Client: The target is a universal stress protein from Vagococcus.

Target sequence: MSNSGKYSKILVGVDDSENARRAFFEAAHIAKRNNATLYIVHVVNNIMGYLTEEALSQLQEEGHELCRNLQEQVETIGLKEMIIISEVGSPKQLIAKDLPSIYEVDLLVLGATGKHRLQESVLGSLPHYATSHTDCNVLIVRR

Starting minibinder: SLREILEYALREFDEGRMSRREVVDFLEAVLADEDALSPEERDILRKFIEYAKQPSIDRDDVLDFFAVAIYYLRREEERRNR

Structure prediction before any mutation:
Amino acid sequence: MSNSGKYSKILVGVDDSENARRAFFEAAHIAKRNNATLYIVHVVNNIMGYLTEEALSQLQEEGHELCRNLQEQVETIGLKEMIIISEVGSPKQLIAKDLPSIYEVDLLVLGATGKHRLQESVLGSLPHYATSHTDCNVLIVRR
Amino acid sequence: SLREILEYALREFDEGRMSRREVVDFLEAVLADEDALSPEERDILRKFIEYAKQPSIDRDDVLDFFAVAIYYLRREEERRNR
């Protein structure tokens, strides 16, 4: 019996934080078990609008490299398909709303927000926001 | 530095010792001191103050703004220092 599982399209939001890294590995394993496409999303958060074009370009390149490194770390899992998406904008709008709708995502995976906002994460309150505003299932990875 | 100023304001706001209005007032006072910050830092601070004054944003939006600004400023400092 071909059992594709519950999910066919999984999206994971990533940044340079350990919580995001743990969420990524969980998403990759879920994608394997479900024979699902994994969308790996990095967003340069430009909500203040103060970053120059040069700074934005550099941050996007760093985000692409982050995503490529994550993809390489799970290469041996043998996922059906991994797609890297790099965007500039609001993580809340893009990751919780726009991208799940555009790609018809049925599971959104995010790392938990730390107790202190000074931790190395630009996703901020996105995980909390997504639990109330995303139209698909949301998994928050704490460990 | 701007990062240290924002870290202080973030702590005071997050822990409830400053309201949003008090944060804005504090940051405007920093902006008025011509010697406190570089021109680039002053422009960033100006934009932060404009954002923090918007009536449509909530507490989490303000905290996220602090966290994002501090994150990018720290990375820029790391690039400059070595």

Consultant: All structures and outcomes here are computed predictions, and no affinity has been measured.

Client: The first mutant changes binder Ile44 to Val, Val68 to Ala and Arg79 to Ile. The original residues touch target Tyr50, Asn45 and Gln58, respectively. What happens to binding?

Consultant: It is predicted to stay put, so the starting design remains the parent. Val44 and Ile79 keep the same partners, while the smaller Ala68 only grazes Asn45. New contacts from binder Tyr72 may offset the losses.

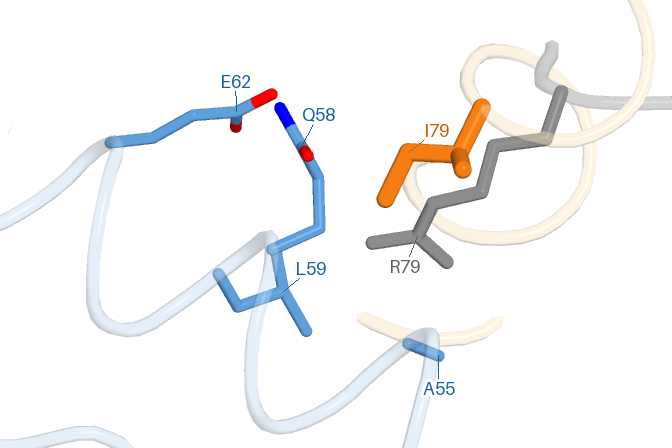
Arg79 to Ile near target Gln58 and Glu62, old binder overlaid on the new pose, with the old side chain gray, the new orange and target residues blue. Each close-up shows one of several predicted models, with close polar atoms joined by dashes; the text follows the consensus of the predictions, so the two can differ.

Client: Binder Ala69 hardly reaches target Met48 and Tyr50. Does Ala69 to Ile improve binding?

Consultant: Yes, predicted binding goes up, and this becomes the parent. Ile69 rests against target Met48 and Leu51, probably covering greasy surface that alanine is too short to reach.

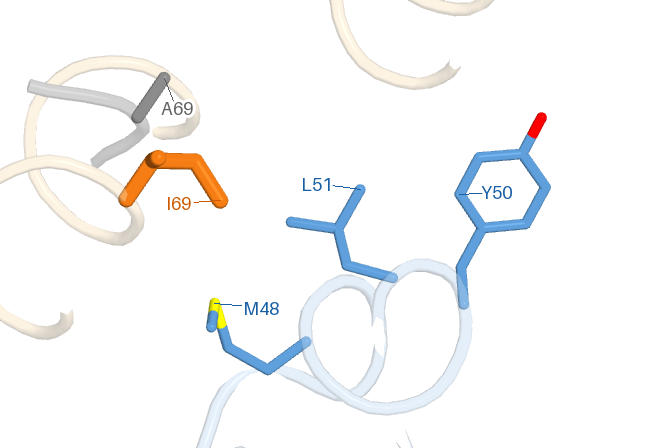
Ala69 to Ile beside target Met48, Tyr50 and Leu51.

Client: Binder Asp60 pairs with target Arg117 and touches Ser125, while Tyr72 meets target Met48, Ala55 and Leu59. How do Asp60 to Pro and Tyr72 to Leu affect the bound state?

Consultant: The modelled complex is destabilised. The binder shifts, Pro60 forms no salt bridge, and Leu72 meets target Tyr50 and Leu59. Losing either the charge or the broad ring could be responsible.

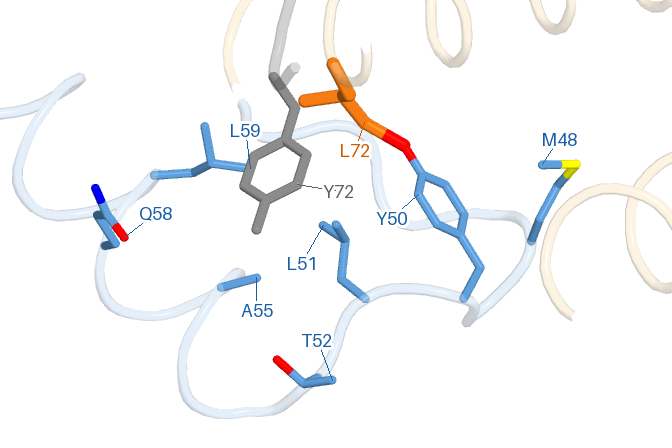
Tyr72 to Leu among target Met48, Tyr50, Ala55 and Leu59.

Client: Binder Val24 has no lasting target contact, and Phe65 lies against target Ile47 and Leu51. Is Val24 to Ile with Phe65 to Gln better or worse than the parent?

Consultant: Far better in the prediction, making it the new parent. The binder repositions, and Gln65 hydrogen-bonds to target Asn45 while touching Ile47 and Met48. Its amide plausibly suits this partly polar spot, though Ile24, still off the interface, could contribute indirectly.

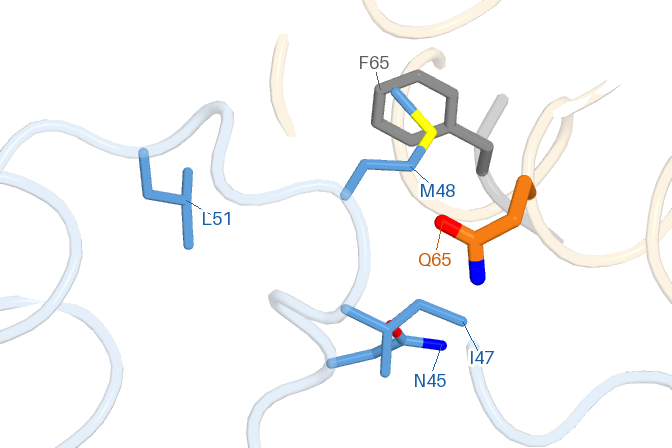
Phe65 to Gln beside target Asn45, Ile47, Met48 and Leu51.

Client: Binder Ile69 now touches target Met48 and Tyr50, Arg75 pairs with Glu62, and Arg79 brushes Gln58. Are Ile69 to Leu, Arg75 to Tyr and Arg79 to Thr an improvement?

Consultant: No, they are a large predicted step backward. Leu69 loses Met48, Tyr75 trades the salt bridge for hydrogen bonds to Gln58 and Glu62, and Thr79 stays peripheral. Poorer packing and lost charge pairing are both suspects.

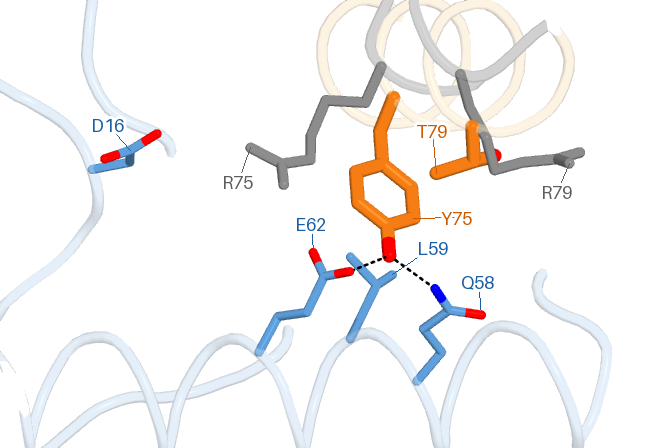
Arg75 to Tyr and Arg79 to Thr near target Gln58, Leu59 and Glu62.

Client: Binder Leu10 skims target Gln119, Asp14 touches Lys115, and Ala67 touches Leu118. What happens with Leu10 to Met, Asp14 to Glu and Ala67 to Val?

Consultant: Binding is expected to rise, and all three mutations carry forward. Met10 reaches target Arg117 and Val67 meets Val122, while Glu14 makes only glancing contact. Larger nonpolar side chains may fit this loop better, but no mutation can be credited individually.

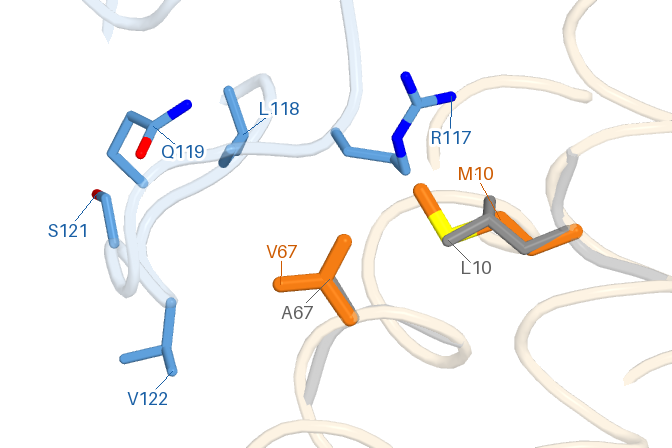
Ala67 to Val and Leu10 to Met near target Arg117, Leu118 and Val122.

Client: Binder Glu14 skims target residues Lys115 to Arg117, Lys47 hydrogen-bonds to the backbone of Gly49 and touches Tyr50, and Asp60 touches Ser125. Do Glu14 to Gln, Lys47 to Phe and Asp60 to Asn help?

Consultant: No, predicted binding is much worse. Phe47 keeps Tyr50 but loses the backbone bond, Asn60 hydrogen-bonds to target Arg117, and Gln14 stays marginal. The missing backbone bond may matter, as may removing acids near a basic loop.

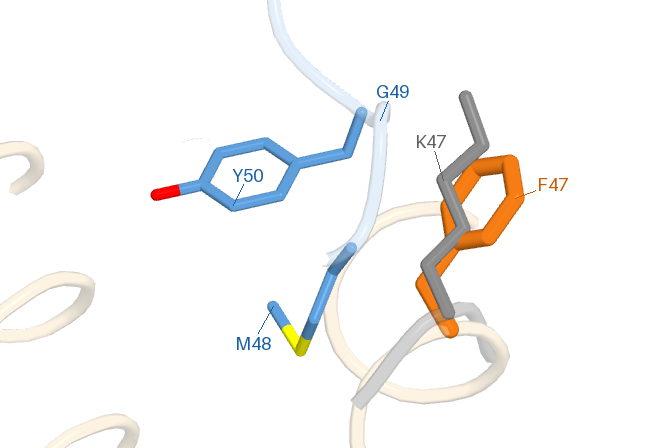
Lys47 to Phe beside target Met48, Gly49 and Tyr50.

Client: Binder Ile69 meets target Met48 and Tyr50, Arg74 has no regular partner, and Arg79 brushes Gln58. What do Ile69 to Leu, Arg74 to Gln and Arg79 to Phe do to the bound state?

Consultant: They strongly destabilise it in the model. Phe79 touches Gln58 and Gln74 stays free. Leu69 again loses Met48, and binder Val68 loses Tyr50. This suggests isoleucine's branching fits better, although the leucine never appears alone.

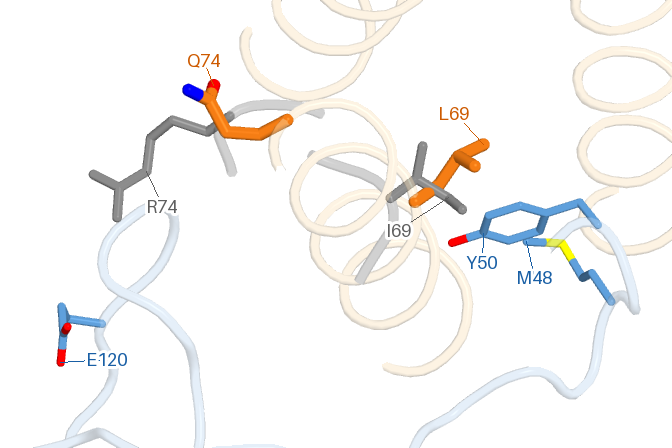
Ile69 to Leu and Arg74 to Gln, with target Met48, Tyr50 and Glu120.

Client: Binder Gln65 hydrogen-bonds to target Asn45 and touches Ile47 and Met48. Would Gln65 to Leu bind better or worse?

Consultant: Far worse than the parent, by prediction. Leu65 keeps only Met48, and binder Lys47 and Phe48 lose packing on the same loop. Leucine cannot hydrogen-bond to Asn45, an interaction that may hold this region in register.

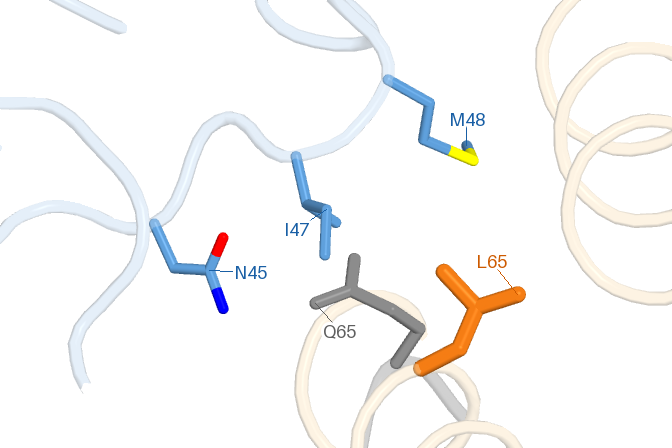
Gln65 to Leu beside target Asn45, Ile47 and Met48.

Client: Is Gln65 to Ile, replacing that same partner of target Asn45, an improvement?

Consultant: No, it is a predicted step backward. Ile65 also retains only Met48. Together with the leucine result, this suggests that hydrophobic bulk cannot replace the amide.

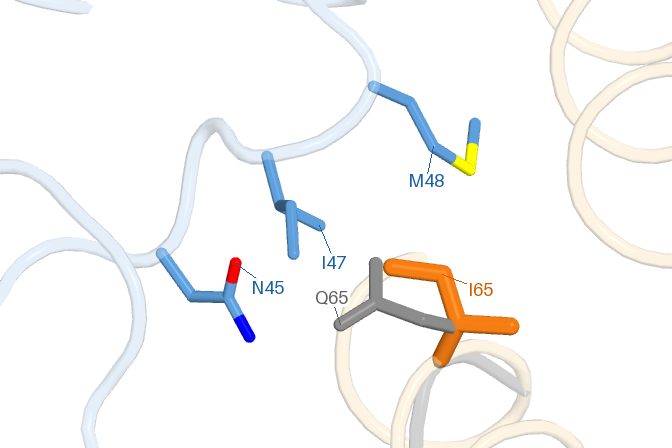
Gln65 to Ile beside target Asn45, Ile47 and Met48.

Client: Binder Tyr72 spans target Tyr50, Leu51, Ala55 and Leu59. What happens with Tyr72 to His?

Consultant: Binding is expected to fall. His72 keeps Tyr50 and Leu51 but misses Ala55 and Leu59. The smaller, more polar ring probably covers this hydrophobic patch less well.

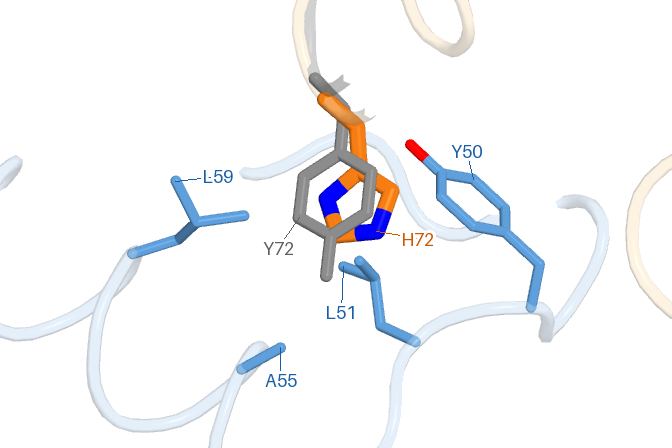
Tyr72 to His among target Tyr50, Leu51, Ala55 and Leu59.

Client: Besides Tyr72 on that patch, binder Ile44 grazes target Met48 and Tyr50, and Tyr51 lies against Ile47 and Met48. Do Ile44 to Tyr, Tyr51 to Arg and Tyr72 to Glu strengthen binding?

Consultant: No, predicted binding drops sharply, and the binder cannot be placed reliably. Putting charges where aromatic rings cover nonpolar surface is a plausible cause, but there are no dependable contacts to check.

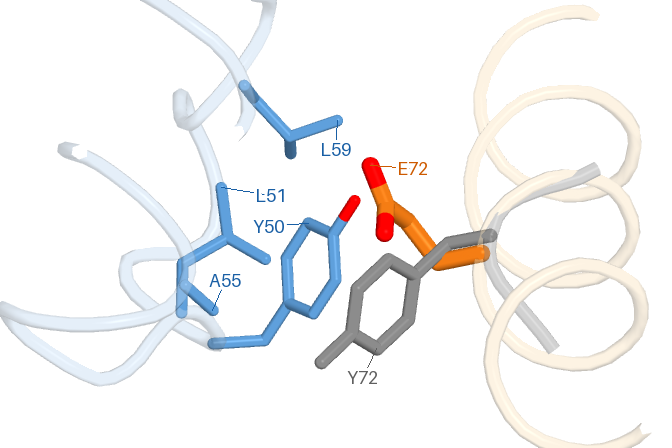
Tyr72 to Glu, overlaid on the parent's pose, with target Tyr50, Leu51, Ala55 and Leu59.

Client: Binder Asp64 pairs with target Lys92, touches Gly124 and hydrogen-bonds to Ser125, including its backbone. Arg75 touches target Leu59 and pairs with Glu62. How do Asp64 to Ser and Arg75 to Glu affect the complex?

Consultant: It is greatly destabilised in the prediction, with no trustworthy binding arrangement. Serine lacks the charge to pair with Lys92, and Glu75 would face another acid. Either could be damaging.

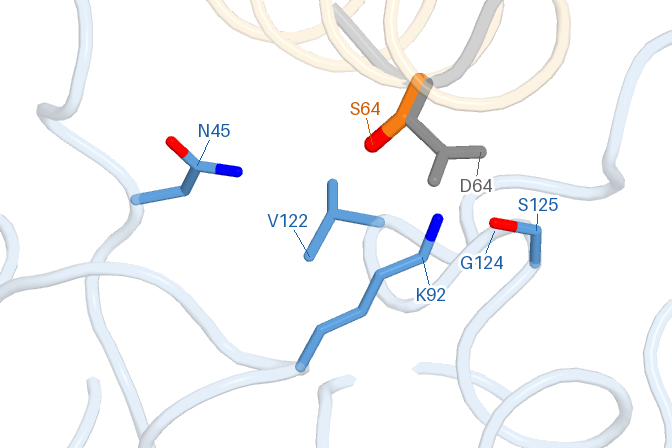
Asp64 to Ser, overlaid on the parent's pose, with target Lys92, Gly124 and Ser125.

Client: Binder Val68 sits against target Asn45 and Tyr50. Is Val68 to Ile better or worse than the parent?

Consultant: It is predicted to be worse. Ile68 keeps both partners, but binder Tyr72 loses target Leu59. The extra methyl group may crowd a snug site and disturb its neighbour.

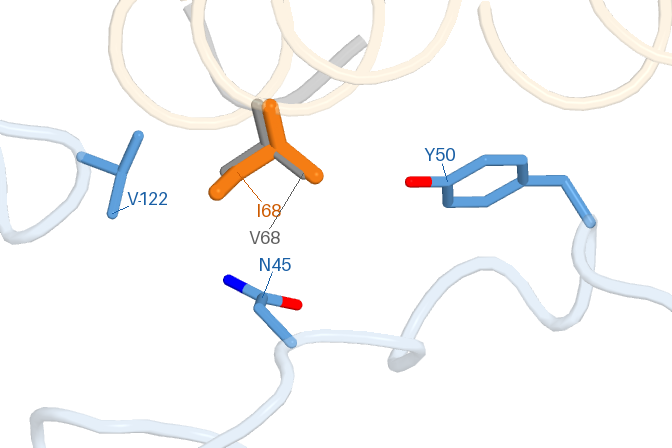
Val68 to Ile near target Asn45, Tyr50 and Val122.

Client: Binder Asp61 pairs with target Lys92, Arg75 pairs with Glu62, and Arg74 is unengaged. Are Asp61 to Leu, Arg74 to Phe and Arg75 to Met an improvement?

Consultant: No, they are a major predicted setback, leaving the binder's placement uncertain. Neither Leu61 nor Met75 can form a salt bridge, which probably matters, though the individual effects are inseparable.

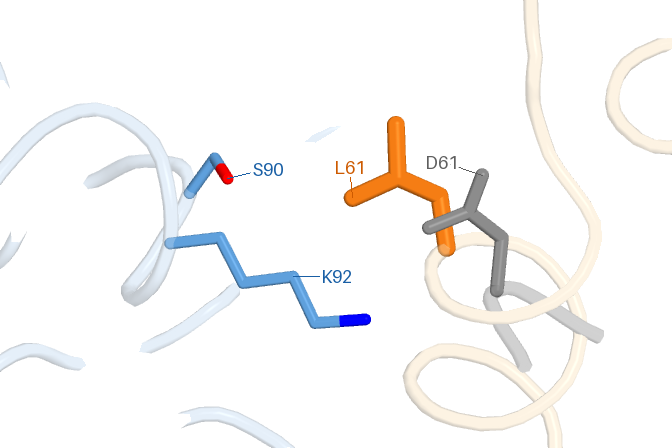
Asp61 to Leu near target Ser90 and Lys92.

Client: Binder Glu22 has no consistent contact with the target. What happens with Glu22 to Asp?

Consultant: Binding is expected to stay put, so the parent stands. Asp22 keeps the charge and remains off the interface. Binder Met10 loses target Arg117, apparently at little cost.

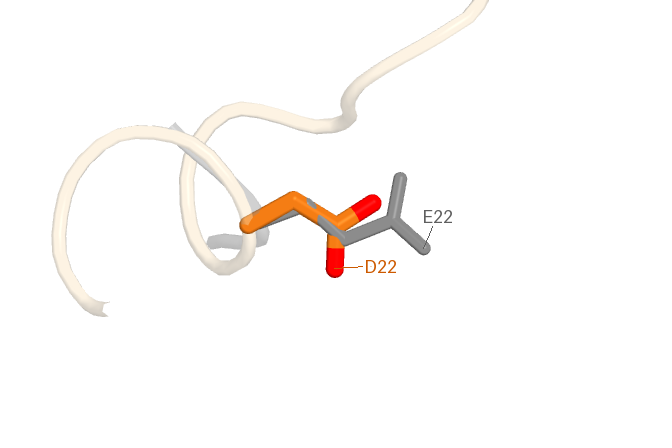
Glu22 to Asp, with no target residue near enough to draw.

Client: Binder Glu14 skims the target's Lys115 loop, Asp60 touches Ser125, and Arg74 is free. Do Glu14 to Ile, Asp60 to Tyr and Arg74 to His help?

Consultant: No, modelled binding is much worse. Tyr60 reaches target Ser125 and His128, Ile14 grazes Gln119, and His74 stays free. The binder shifts and its Asp64 loses the salt bridge to target Lys92, perhaps because of the bulky tyrosine.

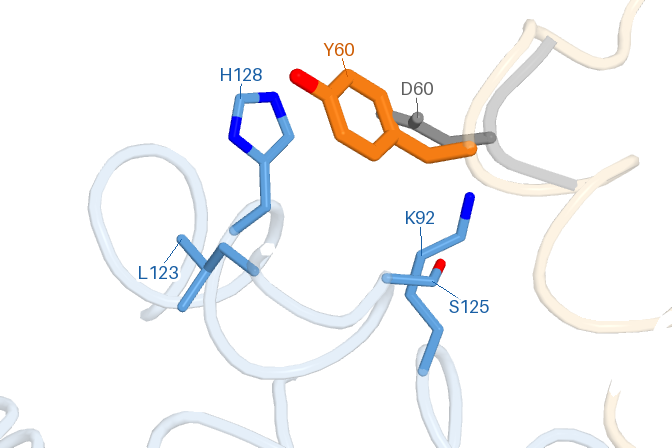
Asp60 to Tyr near target Lys92, Ser125 and His128.

Client: Binder Arg79 only brushes target Gln58. How does Arg79 to Lys affect the bound state?

Consultant: Its predicted stability is essentially unaltered, so the mutation is not kept. Lys79 hydrogen-bonds to Gln58, but such a bond at the rim may gain little over bonding to water.

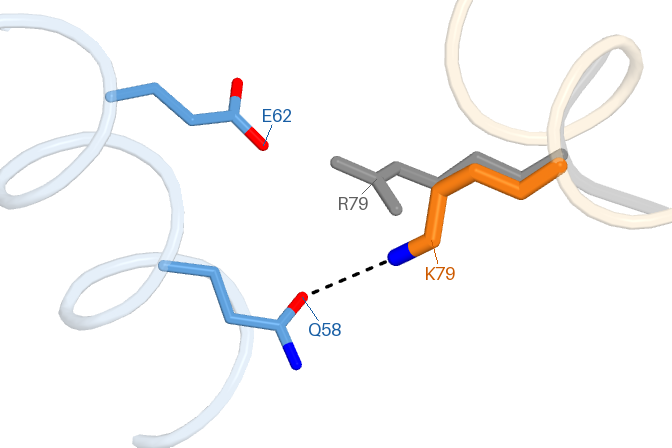
Arg79 to Lys near target Gln58 and Glu62.

Client: With binder Asp60 on target Ser125 and Arg79 near Gln58, is Asp60 to Glu plus Arg79 to Tyr better or worse?

Consultant: Neither, as predicted binding is about the same, and the parent stays. Glu60 forms a salt bridge with target Arg117, while Tyr79 finds no stable partner. Both positions seem to allow some variation.

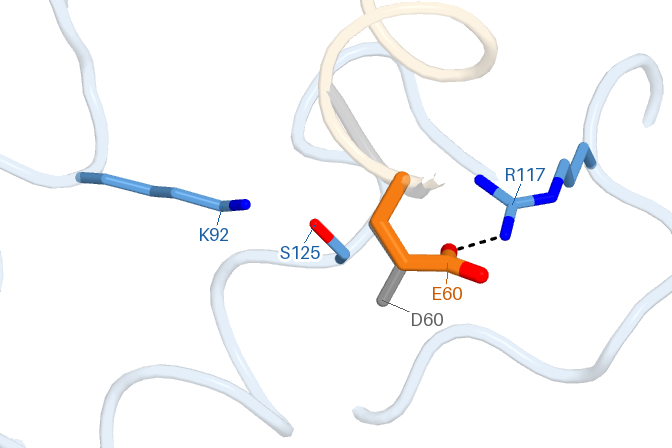
Asp60 to Glu near target Lys92, Arg117 and Ser125.

Client: Which design is best overall?

Consultant: The current parent, predicted to bind far better than the start. It carries Leu10 to Met, Asp14 to Glu, Val24 to Ile, Phe65 to Gln, Ala67 to Val and Ala69 to Ile.

Final sequence: SLREILEYAMREFEEGRMSRREVIDFLEAVLADEDALSPEERDILRKFIEYAKQPSIDRDDVLDQFVVIIYYLRREEERRNR

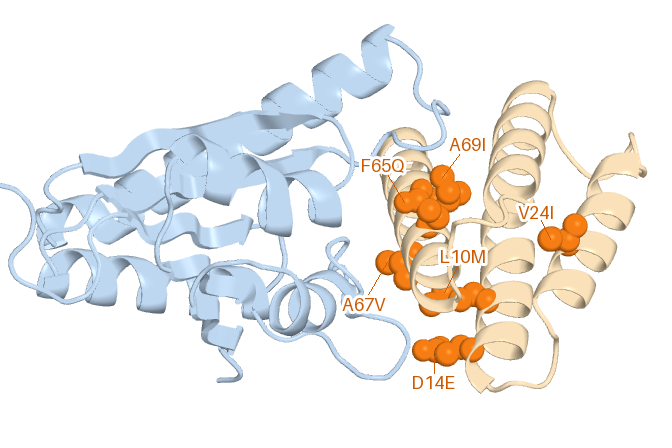
The final complex, with the target pale blue, the binder pale orange and side chains that differ from the start as orange spheres.

Client: What does this target want from a binder?

Consultant: The predictions favor an interface carried mainly by the binder's fourth helix, with closely fitted nonpolar side chains. Ile69 covers target Met48 and Tyr50, Val68 fits against Asn45 and Tyr50, and Tyr72's large ring extends to Ala55 and Leu59. Beside them, position 65 favors glutamine, which hydrogen-bonds to target Asn45.

With less certainty, since the mutations come in groups, they favor acids at binder 61 and 64 for target Lys92, arginine at 75 for Glu62, and lysine at 47 for the backbone of Gly49. The same caution applies to Tyr51 on target Ile47 and Met48, Val67 on Val122, and Met10 on Arg117.

They disfavor hydrophobic replacements at 65, isoleucine at 68, smaller or charged residues at 72, and probably leucine at 69 or loss of an acid at 60. Position 79 looks fairly tolerant, and added contacts there bring no predicted gain.